Designing a minibinder for the PX domain of sorting nexin-32

How can one small protein satisfy both the exposed backbone of a strand and the greasy side chains of nearby helices, with charges scattered around them? This site on the PX domain of human sorting nexin-32 poses that problem. Every structure and outcome here is a computed prediction, and nothing has been measured at the bench.

Target sequence: LQGDSSLQVEISDAVSERDKVKFTVQTKSCLPHFAQTEFSVVRQHEEFIWLHDAYVENEEYAGLIIPPAPPRPDFEASREKLQKLGEGDSSVTREEFAKMKQELEAEYLAIFKKTVAMHEVFLQRLAAHPTLRRDHNFFVFLEYGQDLS

Starting binder, 93 residues: GYELRLNPKTGKARVQRIGDDDDEDSGLDTRTAVFLFMLLPYLADVIDKARDVAENGAPDEEAAIATIEREARIFARLLRRFLQSLADKAAAQ

Here is the predicted structure of the unmutated complex.
């Protein structure tokens, strides 16, 4: 039985601008590698892909199941619905507009929440894996204060 | 510029000015904040298309301009209804 509370990762905050999402990745750790027991970094979707690809390309992990990369946030369907809402004739009442607007707002928010959850699960699967959790690139992802390339 | 910020624990969203590190927000409820934030990328897309035509031209310039005009009118209608909604809310307070 493993005591896996030694490395805990979550997404504590997220921001979106022009459908690009930035995630605040919060880490709590007792591992000796880390100088601090609590710390965070801001990461974009592309940096999650960088980390995933680093695992996939590492021959030391041949035979291990690498958690699948999280999907890129996709708001295109919501954008199309916004356009249709704006194409509506002036005959649409204030009440009808408000209902359609509310449904669209809920859909957009659901997509945003889902993308945050999927990026979080990816990291949590890595942190819980007995081998993958010790990867040097993972440690860099969690603590390095500048953009990853 | 502005960003939409999500608190994953509460599920609440707000619009903030980029660069602010505090929890201050625009005073808009979550739904209004989301709608405003959906409008801004739409405008940005219209502007980006217009700039691209101006800088790079288009194979059918008349069709490209017509598309941009249509999208600008859609944005203007959405904005007008959004602003009316804000004015109605302010009058009720």
């Amino acid at each position: 039985l493993q005591g896996d509370s030694s490395l805990q990762v979550e997404i504590s905050d997220a921001v979106s601008e022009r459908d690009k999402v930035k995630f605040t990745v919060q880490t709590k750790s007792c591992l000796p590698h880390f100088a601090q027991t609590e710390f965070s970094v801001v990461r974009q979707h592309e940096e999650f892909i960088w980390l995933h690809d680093a695992y996939v390309e590492n021959e030391e992990y041949a035979g291990l199941i690498i958690p699948p990369a999280p999907p890129r946030p996709d708001f295109e369907a919501s954008r199309e619905k916004l356009q249709k809402l704006g194409e509506g004739d002036s005959s649409v009442t204030r009440e009808e507009f408000a209902k359609m607007k509310q449904e669209l707002e809920a859909e957009y928010l659901a997509i945003f929440k889902k993308t945050v959850a999927m990026h979080e699960v990816f990291l949590q699967r890595l942190a819980a894996h007995p081998t993958l959790r010790r990867d040097h690139n993972f440690f860099v992802f969690l603590e390095y204060g500048q953009d990853l390339s | 510029g502005y960003e939409l910020r999500l608190n994953p624990k509460t599920g609440k969203a707000r619009v903030q000015r980029i660069g602010d590190d505090d929890d201050e927000d625009s005073g808009l409820d979550t739904r209004t904040a989301v709608f405003l934030f959906m409008l801004l990328p739409y405008l940005a897309d219209v502007i980006d298309k217009a700039r691209d035509v101006a800088e790079n031209g288009a194979p059918d310039e008349e069709a490209a301009i017509a598309t941009i005009e249509r999208e600008a009118r859609i944005f203007a209608r959405l904005l007008r209804r959004f602003l009316q909604s804000l004015a109605d809310k302010a009058a009720a307070q």

The binder pairs its first strand with the target's and lays two helices across the adjoining surface. Each variant changes the best binder so far, the incumbent, and is carried forward only if it improves on it.

1. Q: Are F37W, Y42F and R81L together harmful or helpful? A: Neither, the prediction suggests. W37 still rests on target S16 and E17, and F42 on target L82 and Q83. L81 gives up a hydrogen bond to the target's V92 backbone but stays against its F97. The preserved packing may explain the tie.

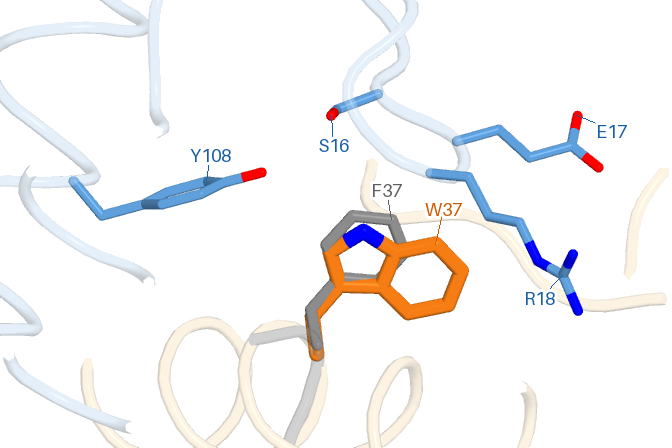
F37W beside target S16, E17, R18 and Y108, with the old side chain gray, the new orange and target residues blue. Dashes in these pictures mark polar contacts in a single prediction; the discussion ignores those that don't recur across predictions.

2. Q: How does K9Y affect the thermodynamic favourability of binding? A: It is predicted to stay about level. The binder's loop lysine only grazes target E10, whereas tyrosine hydrogen-bonds to it. Such a bond competes with water, which may cancel its value.

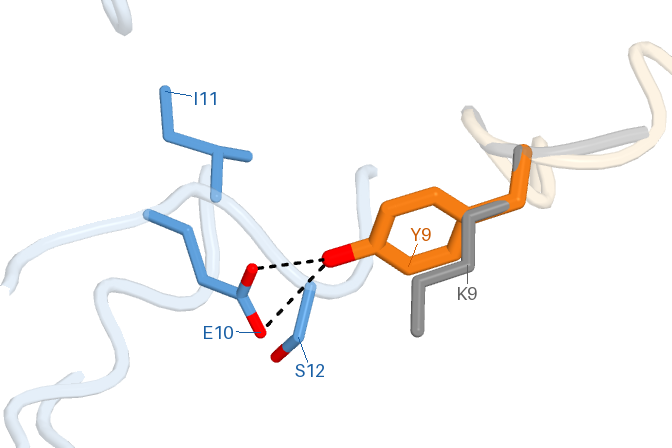
K9Y beside target E10, I11 and S12.

3. Q: What do R5H and D45W do to the strength of the complex? A: Nothing notable, as modelled. H5 keeps touching target V15 but loses the salt bridge to target D13. W45 abandons another, to target R79, and finds no steady partner. Neither bridge seems essential.

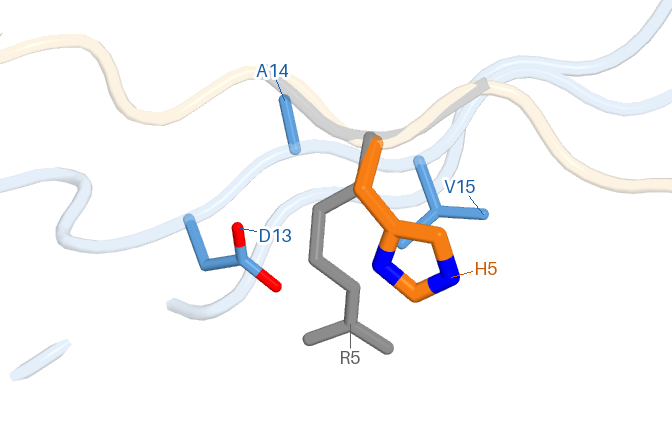
R5H beside target D13, A14 and V15.

4. Q: Is R31H harmful or helpful? A: Very helpful, by prediction, and this variant becomes the incumbent. In the binder's first helix, arginine merely brushes target Q102 and E105, while histidine settles against that glutamate. Binder F37, M38 and F82 also gain contacts with target Y108, R79 and K101, respectively. Perhaps the compact ring lets the helices seat better.

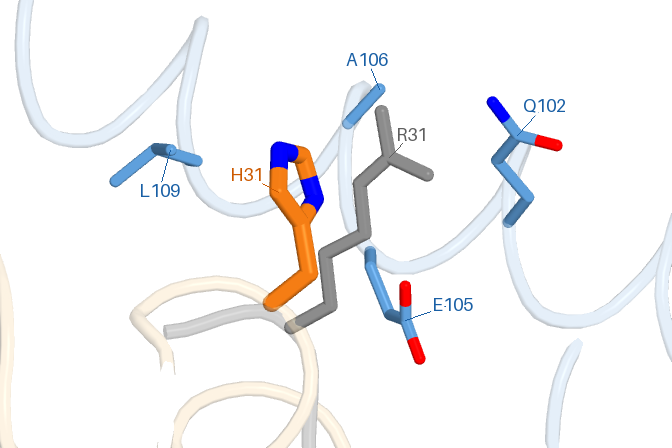
R31H beside target Q102, E105, A106 and L109.

5. Q: How is the favourability of binding affected by Q16R, I18E and R81L? A: It falls sharply in the prediction. Binder position 16 has no steady target partner before or after, and L81 again loses its hydrogen bond. E18 replaces nonpolar packing on target E17 with a nearby like charge. Repulsion is a plausible culprit, though this variant does not isolate it.

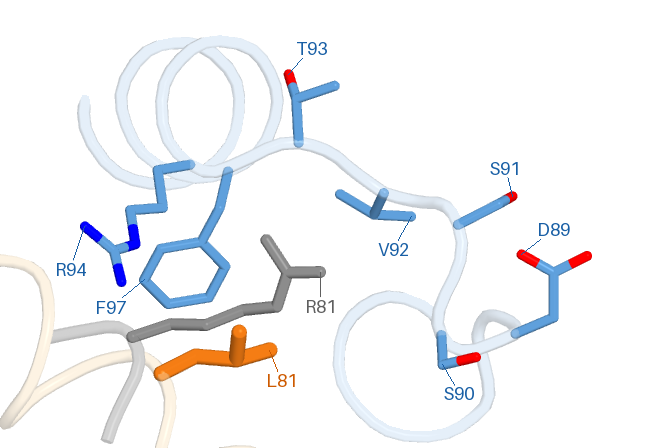
R81L beside target D89, V92, R94 and F97.

6. Q: What do E3R and F37Y do to the complex? A: They are predicted to strengthen it, and both are kept. On the binder's first strand, R3 retains contact with target V15 and adds a salt bridge to target E17. Y37 preserves the ring's packing while hydrogen-bonding to target S16 and the backbone of target S16, R18 and D19. Either change could be responsible.

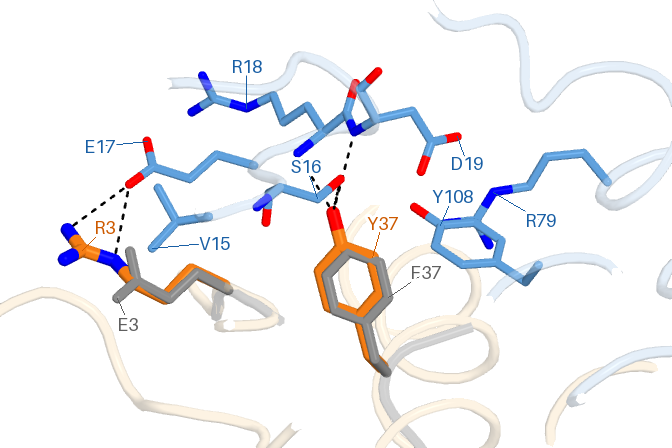
F37Y and E3R beside target V15 through D19 and Y108.

7. Q: Do I74N and R81E harm or help? A: Neither, computationally. In the binder's second helix, N74 lies against target G86 and E87 as isoleucine does. E81 forms a salt bridge with target R94 while binder D88 loses its own, possibly an even trade.

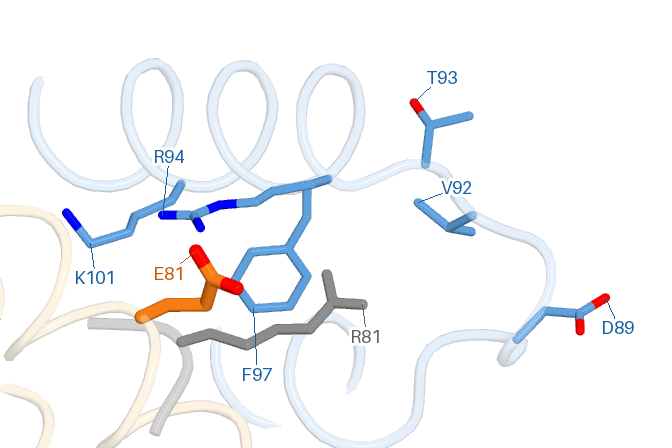
R81E beside target V92, R94 and F97.

8. Q: How does the favourability of binding respond to Y42F and R81L? A: It is essentially unaffected, as modelled. Hydrogen bonds to target Q83 and V92 disappear, but F42 still covers target L82 and Q83, and L81 meets target F97. Packing seems sufficient here.

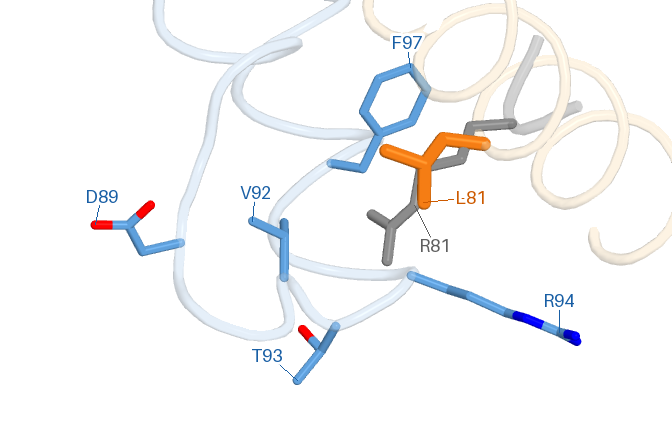
R81L beside target V92, T93, R94 and F97.

9. Q: What do T32G, Y37F and P41A do to the strength of the complex? A: They raise its predicted strength, giving a new incumbent. Binder position 32 has no steady target contact either way, and F37 surrenders tyrosine's hydrogen bonds. Where proline skims target R79, A41 rests on target R18, as binder A44 now does too. Removing proline may relax the first helix, but the credit belongs to the set.

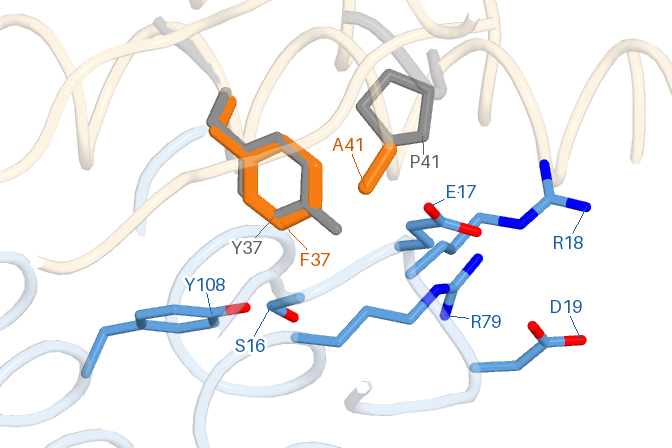
Y37F and P41A beside target S16, R18, R79 and Y108.

10. Q: Is R81E alone harmful or helpful? A: Neither, according to the prediction. Glutamate loses the hydrogen bond to the target's V92 backbone yet still touches its F97. The sign of the charge appears to matter little here.

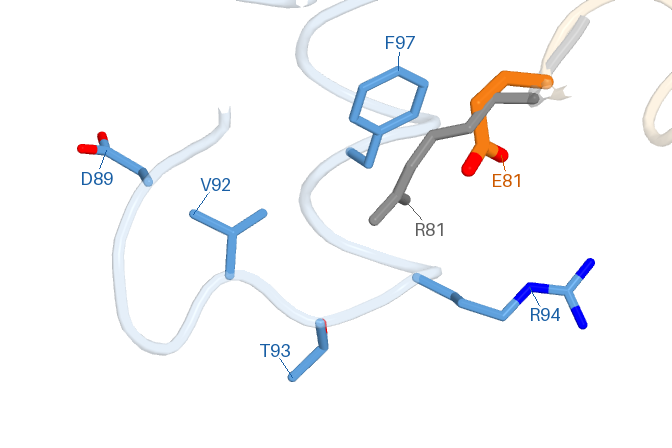
R81E beside target D89, V92, R94 and F97.

11. Q: How does I18Y affect the favourability of binding? A: No real shift is predicted. Tyrosine keeps this binder loop against target E17 and adds a hydrogen bond to it. Binder R3 loses its packing on the same glutamate, which may offset the gain.

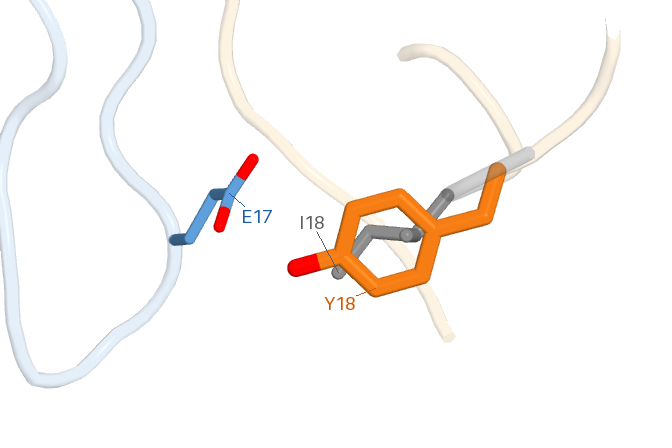
I18Y beside target E17.

12. Q: What do F35N, A44E and F82I do to the complex? A: Little to its computed strength. N35 leaves target L82, L85 and K101 and hydrogen-bonds to target E105. E44 adds a salt bridge with target R18, and I82 reaches target F97. These gains may compensate for losing the binder's F35 ring.

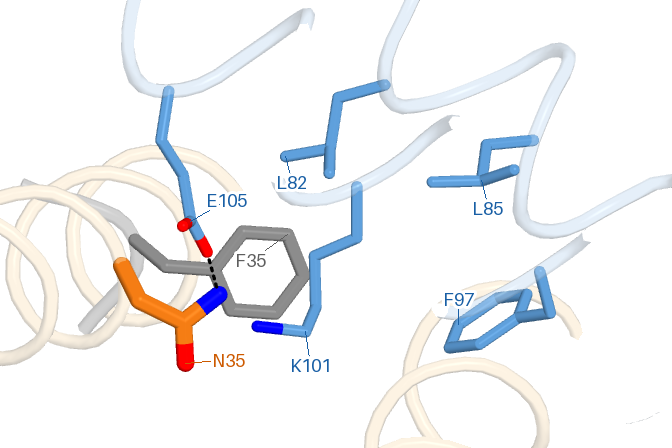
F35N beside target L82, L85, K101 and E105.

13. Q: Is M38W harmful or helpful? A: Harmful, the prediction says. Methionine reaches from the binder's first helix in among target S78, L82, L104 and Y108. Tryptophan adds target F75 and R79 but loses target L104, and binder R3 loses its salt bridge. A flexible chain probably fits this pocket better than a broad, rigid ring.

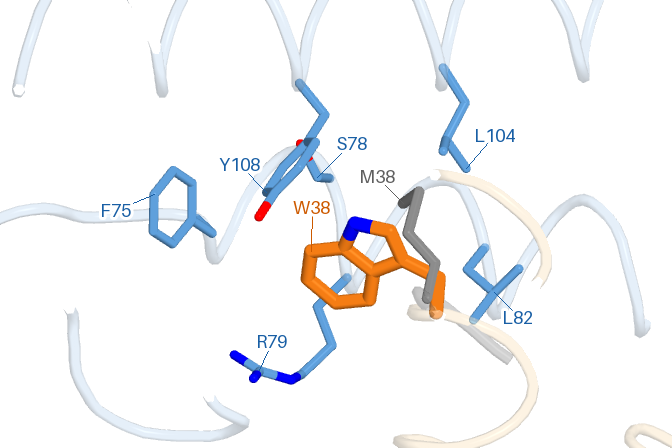
M38W beside target F75, S78, R79, L82, L104 and Y108.

14. Q: How is the favourability of binding affected by R5M, K9N and H31V? A: It is predicted to go down. M5 and N9 forfeit salt bridges to target D13 and E10, and V31 lacks histidine's packing on target E105 and A106. Earlier variants tolerate substitutions at binder positions 5 and 9, so suspicion falls on valine, although the losses may simply add up.

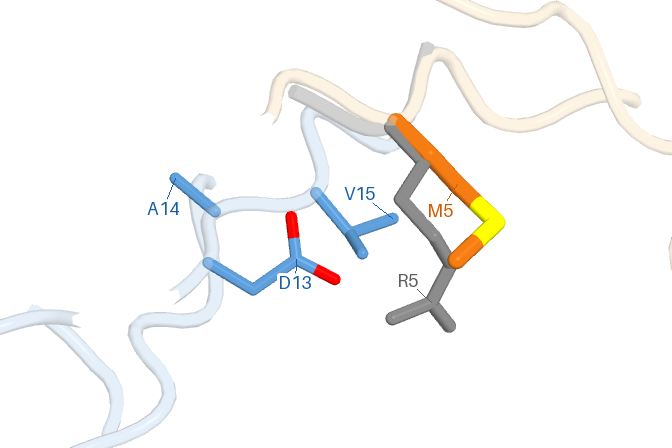
R5M beside target D13, A14 and V15.

15. Q: What does R5W do to the strength of the complex? A: Nothing notable is predicted. Tryptophan cannot form arginine's salt bridge, but it still lies across target D13 and V15. Covering that strand may serve as well as pairing charges.

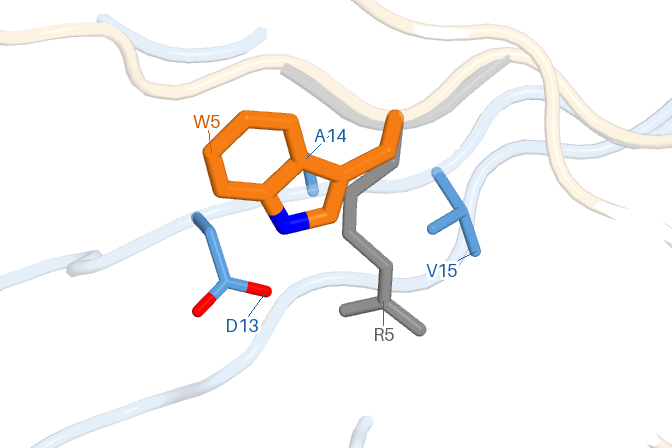
R5W beside target D13, A14 and V15.

16. Q: Does R81M harm or help? A: Neither, as computed. Methionine drops the hydrogen bond to target V92 and keeps contact with target F97, plausibly standing in for arginine's hydrocarbon stem.

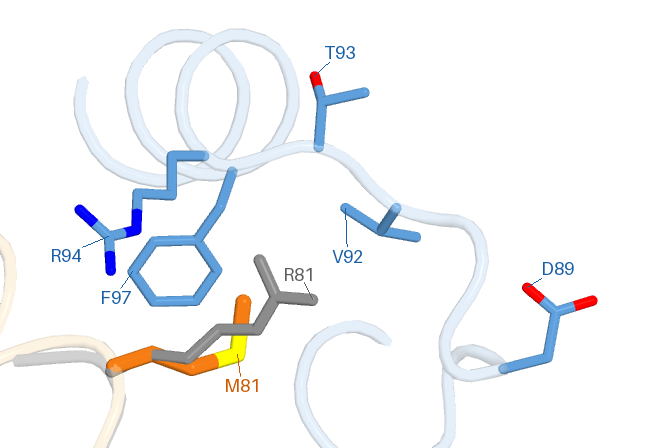
R81M beside target V92, R94 and F97.

17. Q: How does R81L alone affect the favourability of binding? A: It holds about steady in the prediction. Leucine likewise touches target F97 without bonding to target V92. This suggests that the fall in variant 5 involves its other changes.

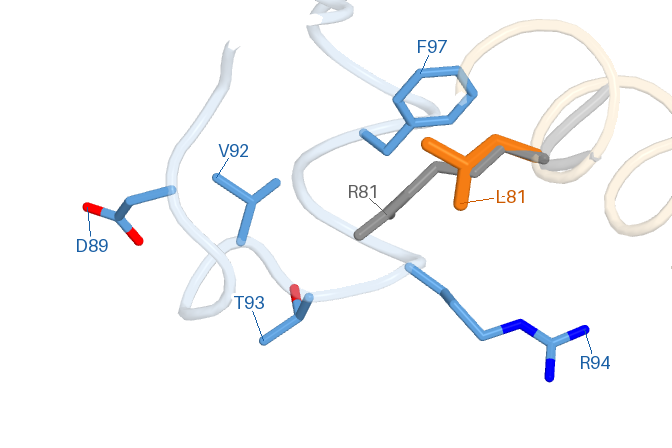
R81L beside target V92, R94 and F97.

18. Q: What does L4S do to the complex? A: It is predicted to weaken it greatly. Serine keeps the binder strand's backbone hydrogen bond with target S16 but loses leucine's packing against target Y108 and F112. A small polar group presumably leaves those aromatic rings poorly covered, a loss that strand pairing cannot repay.

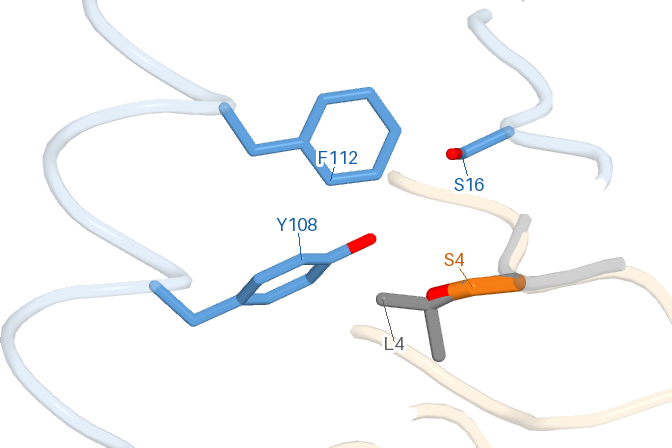
L4S beside target S16, Y108 and F112.

The best design is variant 9, predicted to bind far better than the start, with a confidently modelled interface. It carries E3R, R31H, T32G and P41A, with position 37 back to phenylalanine.

Final sequence: GYRLRLNPKTGKARVQRIGDDDDEDSGLDTHGAVFLFMLLAYLADVIDKARDVAENGAPDEEAAIATIEREARIFARLLRRFLQSLADKAAAQ

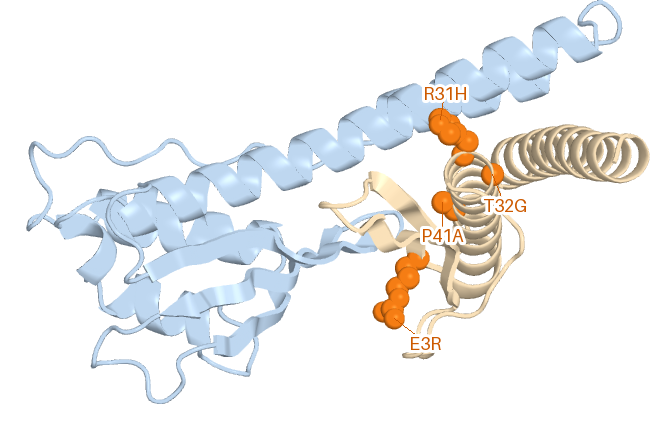
The final complex, with the target pale blue, the binder pale orange and side chains that differ from the start as orange spheres.

What, then, does this target want? The predictions favour a binder strand whose L4 and L6 pair with the backbone of target S16 and A14, with a substantial nonpolar side chain at position 4 covering target Y108 and F112. In the binder's first helix, they favour histidine at 31 against target E105 and flexible methionine at 38 reaching target L104. Binder R3 near target E17 and binder A41 against target R18 are supported only in combination with other changes.

Binder positions 5 and 81 accept varied chemistry, and extra hydrogen bonds do not reliably pay. The predictions argue against a small polar residue at binder position 4, a bulky ring at 38 and, less certainly, valine at 31 or an acid at 18 facing the target's E17.